Client: The target is a DUF3939 domain-containing protein from Bacillaceae: MFWSKRKKKKKQYPFIDVTIQDVRNAVITFSDRLSKGVFTTILVNEDNSIDFEQLAHIIGGIPTKNFYMSKETFDIFEEEEKEIPATLDSVQRAVDGYVKQFKQPPIITFDPNFRVNYHVLMQEGFLDFRPDIPLYIHKDGMITHIKPSK

The starting binder is this nanobody: EVQLVESGGGLVQAGGSLRLFCAASGFTVSDYNTSWLRQAPGKRREWVALINVWGWTDYADSVKDRFTISRDNAKNTVSLQMNSLKPEDTAIYFCARWDGGRVWLLPQPARYWGQGTQVTVSS

Folding the sequences together gives this model.
């Protein structure tokens, strides 16, 4: 016999204007409150948009604008950059696959910033499109869209 | 089964050197990122050094230029050369394996580490 689950009534929240920093702070607060074994990626929809219904009790409302987050790097973006988090996710998975197979980073030879070599990723079948932004590899294998500085 | 055994700890005077070893069994060290961690009495465990799958290294600021991590694939070991030791380096040192290669995406720190080796640096 199935136990009946009671659904909690969703609290109504106003629509509000927020900054990207307000969203970052809310995501950090949410992550600090997560149960063990639950990843922050539960906030991220399939199109990389942030599910603000889960954040509303922290921010005090539902943002009037959309924000987007990479599932792989947790970087947050506004609408005009909404394609970047999907690119980060695709390329990070490609880099991870390449490294697993070749034990080498897929970087451009002689590049002091360790730029991802999209040609080798595509040639080896890990990536099926060419990104239109440069991406860089950190020492722990995480990629970033932010050019490294000294 | 996966095992990591640290060795090479001991008592050393400040300014001295020690070399720690991490013997791995049940897996190939070059397939994973390996880190050294340390824990001083009454303090939380902290990260010290990293060597990644393709041989790049990184260090905590407090040990940079004094410590060197390296890997011997033939012996399936990772080592930590510690020079210019200070009393604040006194701790139990652990070697640890990171599954998946990207620690920040896991809810837990490294899943495998040994029992540790004590390093004591006297003034």
């Amino acid at each position: 016999m199935f136990w009946s689950k009671r659904k909690k009534k969703k609290k109504q929240y106003p629509f509000i204007d927020v900054t990207i920093q307000d969203v970052r702070n809310a995501v950090i607060t949410f992550s600090d409150r997560l149960s063990k074994g639950v990843f922050t990626t539960i906030l991220v929809n399939e199109d990389n948009s942030i599910d603000f219904e889960q954040l509303a009790h922290i921010i005090g409302g539902i943002p009037t604008k959309n924000f987007y987050m990479s599932k792989e790097t947790f970087d947050i973006f506004e609408e005009e950059e909404k394609e970047i988090p999907a690119t980060l996710d695709s390329v990070q998975r490609a880099v991870d696959g390449y490294v697993k197979q070749f034990k080498q980073p897929p970087i451009i030879t002689f590049d002091p910033n360790f730029r991802v070599n999209y040609h080798v990723l595509m040639q080896e079948g890990f990536l099926d499109f060419r990104p239109d932004i440069p991406l860089y590899i950190h020492k722990d294998g995480m990629i970033t869209h932010i050019k490294p500085s000294k | 089964e996966v095992q990591l055994v640290e060795s090479g700890g001991g008592l050393v005077q400040a300014g001295g050197s020690l070399r720690l070893f991490c013997a791995a069994s049940g897996f190939t060290v070059s397939d994973y990122n390996t880190s050294w961690l340390r824990q001083a009495p009454g303090k939380r465990r902290e990260w010290v050094a990293l060597i990644n799958v393709w041989g790049w290294t990184d260090y905590a600021d407090s040990v940079k230029d004094r410590f060197t991590i390296s890997r011997d694939n033939a012996k399936n070991t990772v080592s930590l050369q510690m020079n210019s030791l200070k009393p604040e380096d006194t701790a139990i040192y652990f070697c640890a394996r990171w599954d998946g290669g990207r620690v920040w995406l896991l809810p837990q720190p490294a899943r495998y580490w040994g029992q540790g080796t004590q390093v004591t640096v006297s003034s």

All effects on binding are estimated from computed structures and have not been tested by experiment.

With residues numbered sequentially along each chain, what does the binder change W104->R do?

Consultant: It is predicted to be neutral. In CDR3, W104 rests against target D140. Arginine could pair with that acid in principle, but finds no lasting partner. The binder shifts, gaining another contact with target D140 and losing ones with target K103 and V99. The starting design remains the parent, the version each change is made on and compared with.

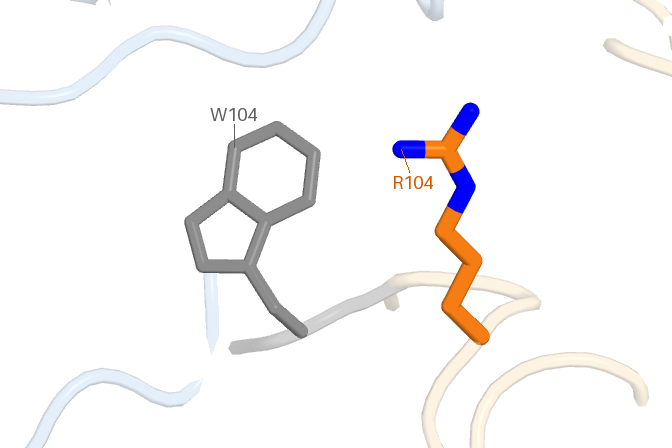
W104->R, with the old side chain gray and the new one orange; target residues, blue in other close-ups, are too distant to draw. Throughout, dashed lines are the polar contacts of just the one model drawn; some don't hold up in repeat predictions, and the text doesn't count them.

Client: What about R102->F, in the same loop?

Consultant: The prediction is deleterious. R102 only grazes target D140, yet with phenylalanine the binder cannot be placed reliably. A positive charge near that acid may matter more than the light contact suggests.

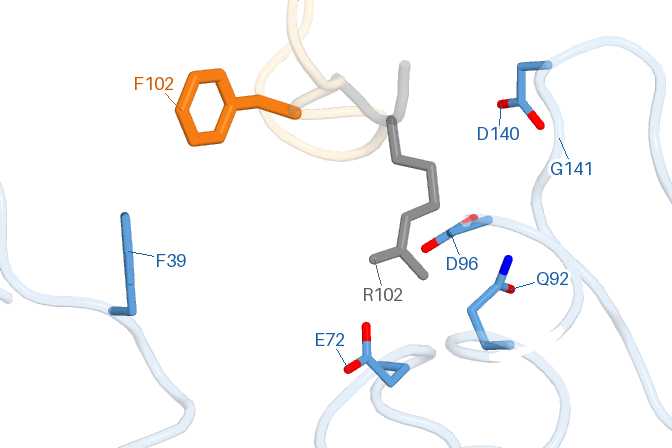
R102->F, overlaid on the parent's pose, with target F39, E72, D96 and D140.

Client: And G101->N next door?

Consultant: This is expected to be neutral, so the parent stays. Glycine has no stable contact here, whereas asparagine meets target D96 and V99. Binder Q108 gains a hydrogen bond to the backbone of target V38, but binder W104 leaves target D140, so gains and losses may cancel.

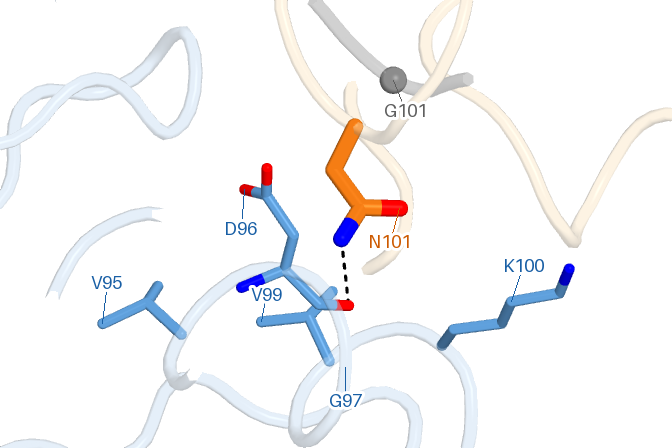
G101->N beside target D96, V99 and K100.

Client: How does L50->N fare in CDR2?

Consultant: It is predicted to be deleterious. L50 lies against target D140, and the variant has no dependable binding pose. Leucine probably supplies a close nonpolar fit that the polar asparagine cannot reproduce.

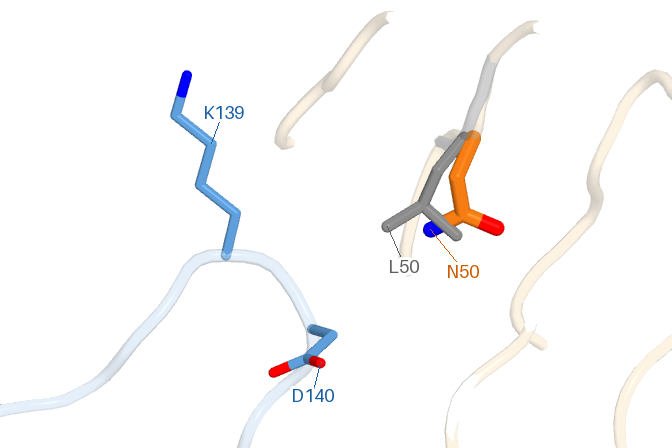
L50->N, overlaid on the parent's pose, with target K139 and D140.

Client: What happens with W54->S/L106->V?

Consultant: Together they are predicted to be deleterious, leaving the pose uncertain. In CDR2, W54 covers a hydrophobic patch of target V99, P105, I137 and G141, while L106 in CDR3 has no consistent partner. Losing the large ring is the likelier cause, although this trial does not separate the changes.

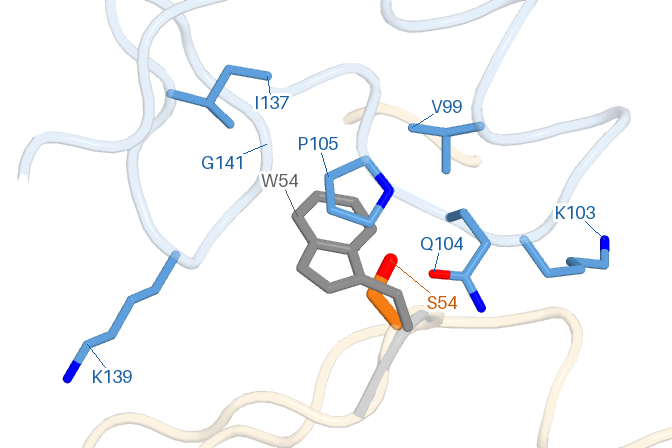
W54->S, overlaid on the parent's pose, with target V99, P105, I137 and G141.

Client: And N52->D?

Consultant: Deleterious, by the prediction. N52 in CDR2 hydrogen-bonds to the backbone of target K139, and with aspartate no convincing pose emerges. Aspartate has a similar shape, but its side chain cannot donate a hydrogen bond and may be repelled by target D140.

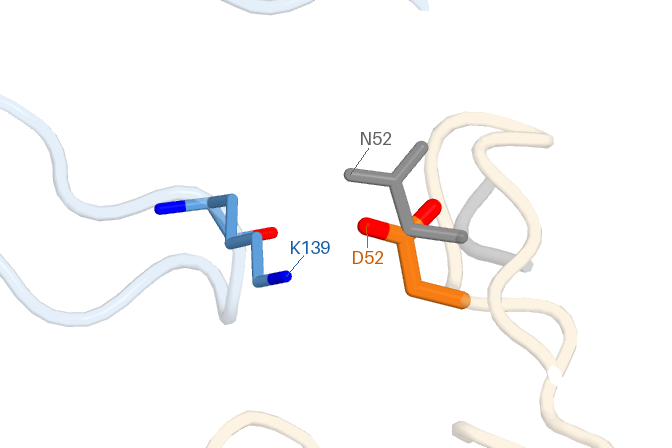
N52->D beside target K139.

Client: What does T57->Y do?

Consultant: Its predicted effect is neutral, and it is not kept. Either residue at this CDR2 position only brushes target K139, so the ring seems to add little. Binder W104 also loses its contact with target D140.

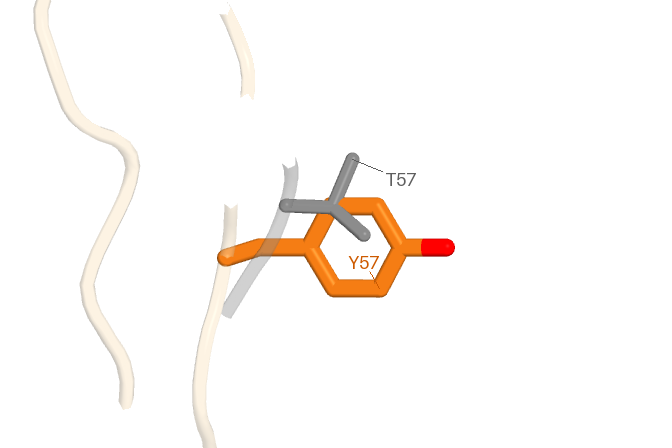
T57->Y, with no target residue near enough to draw.

Client: How about D99->E in CDR3?

Consultant: This change is predicted to be beneficial and enters the parent. Aspartate makes no sustained contact, while glutamate, one methylene longer, just reaches target F39. Binder W104 comes off target D140. The extra reach may help, but so faint a contact does not fully explain the gain.

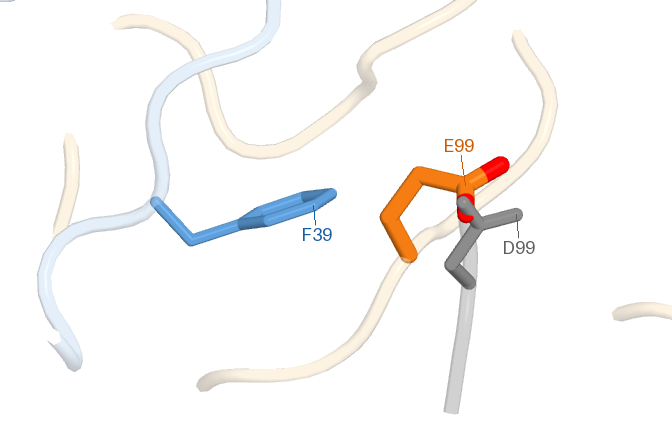
D99->E beside target F39.

Client: On that parent, what does W54->Y do?

Consultant: It comes out neutral in the prediction, so tryptophan stays. Tyrosine still covers target V99, P105 and I137, while binder N52 takes up the contact with target G141. CDR3 adds backbone hydrogen bonds to target E72 and T73. Either aromatic ring appears to suit the patch.

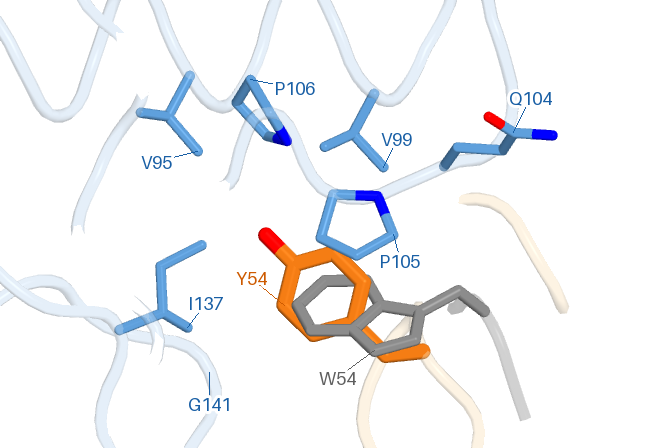
W54->Y among target V99, P105, I137 and G141.

Client: What about L105->I/L106->Y in CDR3?

Consultant: The pair is predicted to be strongly beneficial, and both are carried forward. In the parent, L105 contacts target I28 and F74, and L106 only target F74. Afterwards, binder I105 holds target I28, while binder Y106 spans target V27, I28, S31 and F74.

Elsewhere, binder Y32 gains a hydrogen bond to target K100, binder R44 meets target D32, and binder G101 pairs backbones with target E72. The broad tyrosine ring plausibly bridges the target's helix and strand, but neither change can be credited alone.

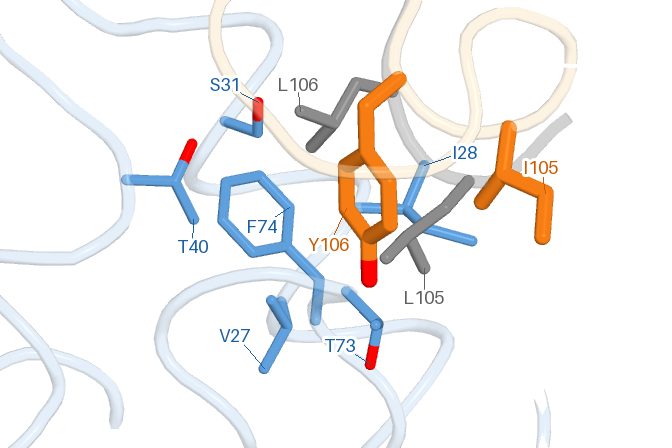
L105->I/L106->Y with target V27, I28, S31 and F74.

Client: And Q108->S?

Consultant: A strongly deleterious effect is predicted. Q108 in CDR3 skims target S31, D32 and L34, and the shorter serine keeps no regular contact. Binder Y32, R44 and D58 also lose contacts with target K100, D32 and K139, respectively. Glutamine's reach may help seat the wider interface.

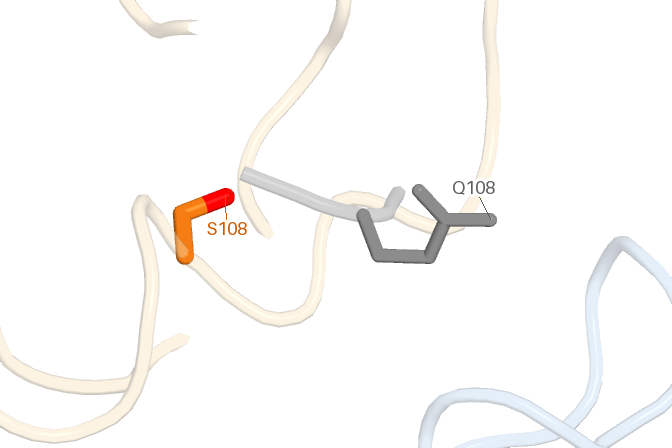
Q108->S, with no target residue close enough to show.

Client: What does A110->D do?

Consultant: It is computed to be deleterious. Both residues at this CDR3 position form a backbone hydrogen bond with target G37 and lean on target F39, and binder Q108 even gains contact with target S31. The contacts do not explain the loss, though placing a charge against a nonpolar ring may be costly.

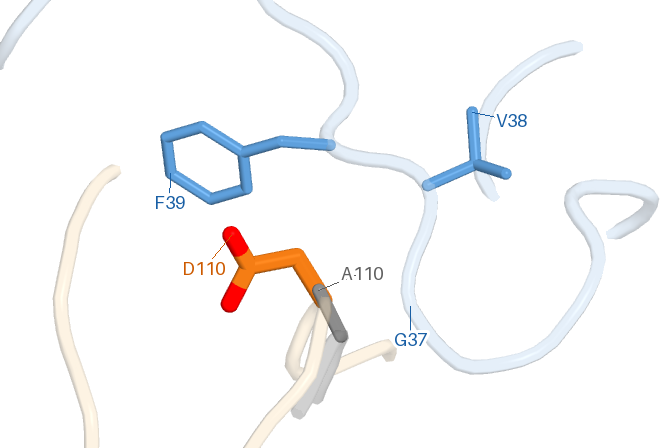
A110->D beside target G37, V38 and F39.

Client: How does N52->T compare?

Consultant: It is predicted to be beneficial and joins the parent. Asparagine's hydrogen bond to the target K139 backbone gives way to light contact with target D140 and G141. Binder D58 gains a salt bridge to target K139, binder W56 reaches target I137, and binder Q108 settles against target D32, although binder Y32 and N33 lose hydrogen bonds. The compact, branched threonine may let its neighbors fit better.

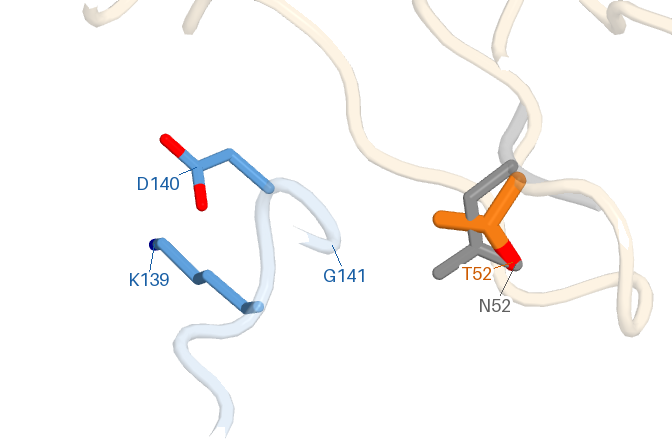
N52->T beside target K139, D140 and G141.

Client: What about E99->Y?

Consultant: The prediction is strongly deleterious. Glutamate now sits against target F39, as does tyrosine, but the binder shifts and its W56 and Q108 lose their contacts with target I137 and D32. The ring may be too bulky for the parent's orientation.

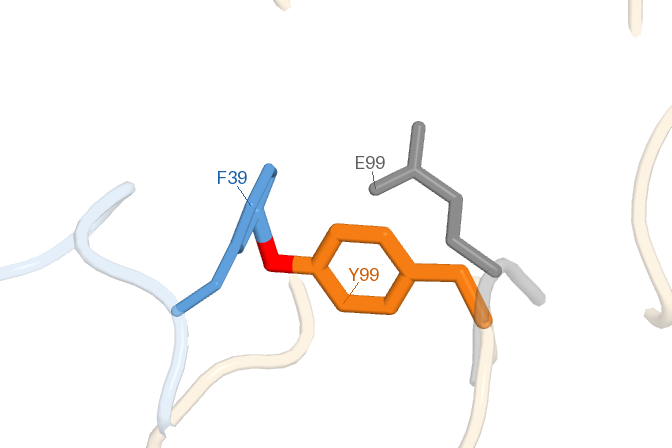
E99->Y beside target F39.

Client: And E99->R?

Consultant: That too is expected to be strongly deleterious. Where glutamate contacts target F39, arginine leaves the binder without a reliable pose. Its length and reversed charge could both contribute. Of the residues tried here, a medium-length acid appears to fit best.

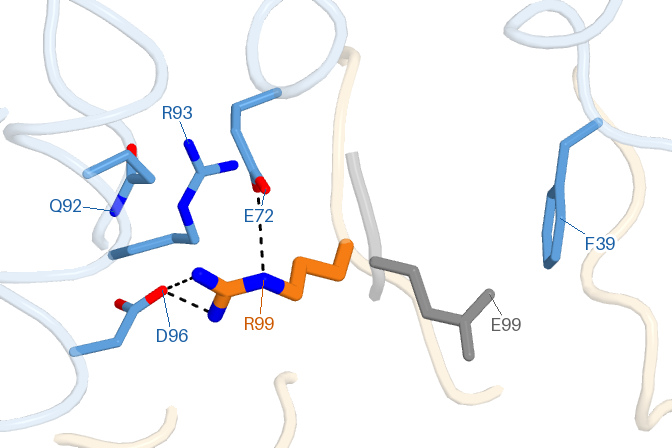
E99->R with target F39, E72, R93 and D96.

Client: What does T52->S do?

Consultant: It is predicted to be strongly deleterious, though only a methyl group goes. Serine grazes target K139 instead of D140 and G141. Binder N33 regains a hydrogen bond to the target D140 backbone, but binder D58 loses its salt bridge, and binder V53 and Q108 leave target K103 and D32. Threonine's branch, more than smallness or its hydroxyl, seems to organize this region.

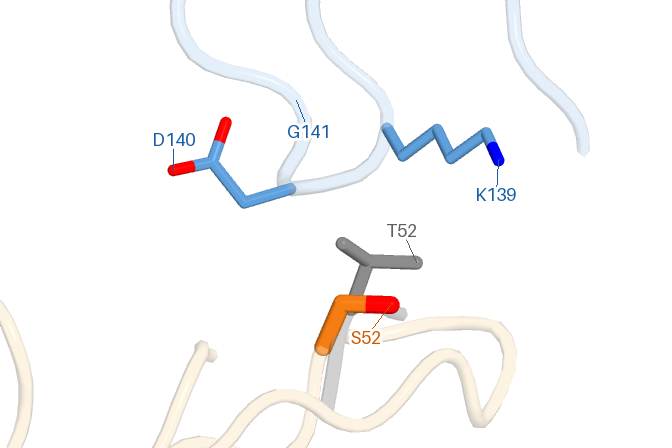
T52->S beside target K139, D140 and G141.

Client: How about S30->Q in CDR1?

Consultant: The expected effect is neutral, and serine stays. A hydrogen bond from its backbone to target K103 is exchanged for packing against the same lysine, while binder Y32 regains its bond to target K100. The trade appears roughly even.

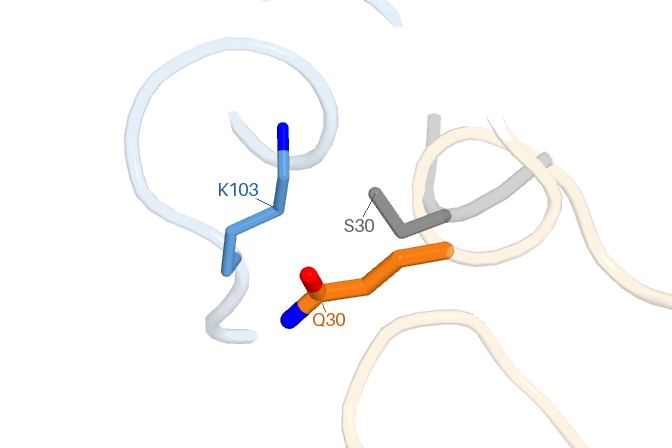
S30->Q beside target K103.

Client: And G101->Y?

Consultant: This is predicted to be strongly deleterious. G101 forms a backbone hydrogen bond with target E72, and the tyrosine variant cannot be placed with confidence. Since asparagine is tolerated on the starting design, the problem may be the ring's bulk or a tighter fit in this parent.

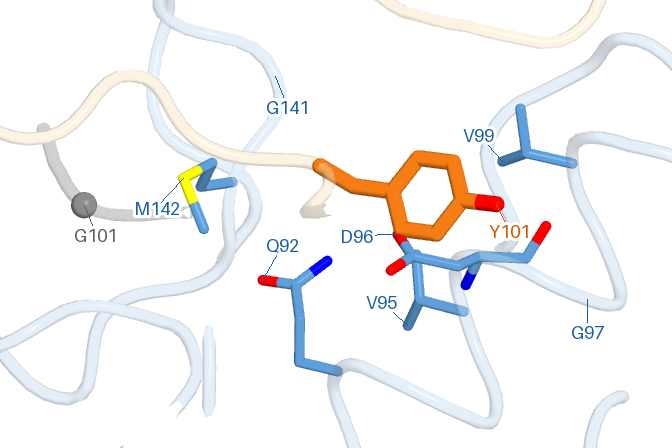
G101->Y, overlaid on the parent's pose, with target V95, D96, V99 and M142.

Client: Which design ranks highest overall?

Consultant: The one carrying N52->T/D99->E/L105->I/L106->Y. It is predicted to be far better than the start, with a confidently modeled interface. Its sequence is: EVQLVESGGGLVQAGGSLRLFCAASGFTVSDYNTSWLRQAPGKRREWVALITVWGWTDYADSVKDRFTISRDNAKNTVSLQMNSLKPEDTAIYFCARWEGGRVWIYPQPARYWGQGTQVTVSS

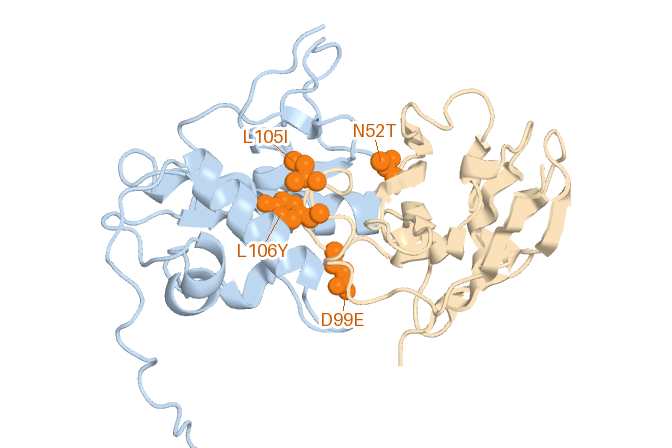
The final complex, with the target pale blue, the binder pale orange and the side chains that differ from the start as orange spheres.

Client: What does this target want from a binder?

Consultant: The predictions favor aromatic cover on two largely hydrophobic patches. Target V99, P105 and I137 take tryptophan or tyrosine at binder position 54, with binder W56 alongside. Target V27, I28, S31 and F74 take the binder pair I105 and Y106.

Salt bridges accompany these patches: binder D31 with target K103, binder D58 with target K139, binder R102 with target D75 and D140, and binder framework R44 with target D32. Residues with modest contacts also appear to set the fit, and the predictions prefer binder L50, a branched T52, an acidic E99 and a long, polar Q108.

On the binder, they disfavor aspartate at 52 or 110, serine at 52 or 108, asparagine at 50, tyrosine at 99 or 101, arginine at 99, phenylalanine at 102 and, probably, losing the ring at 54.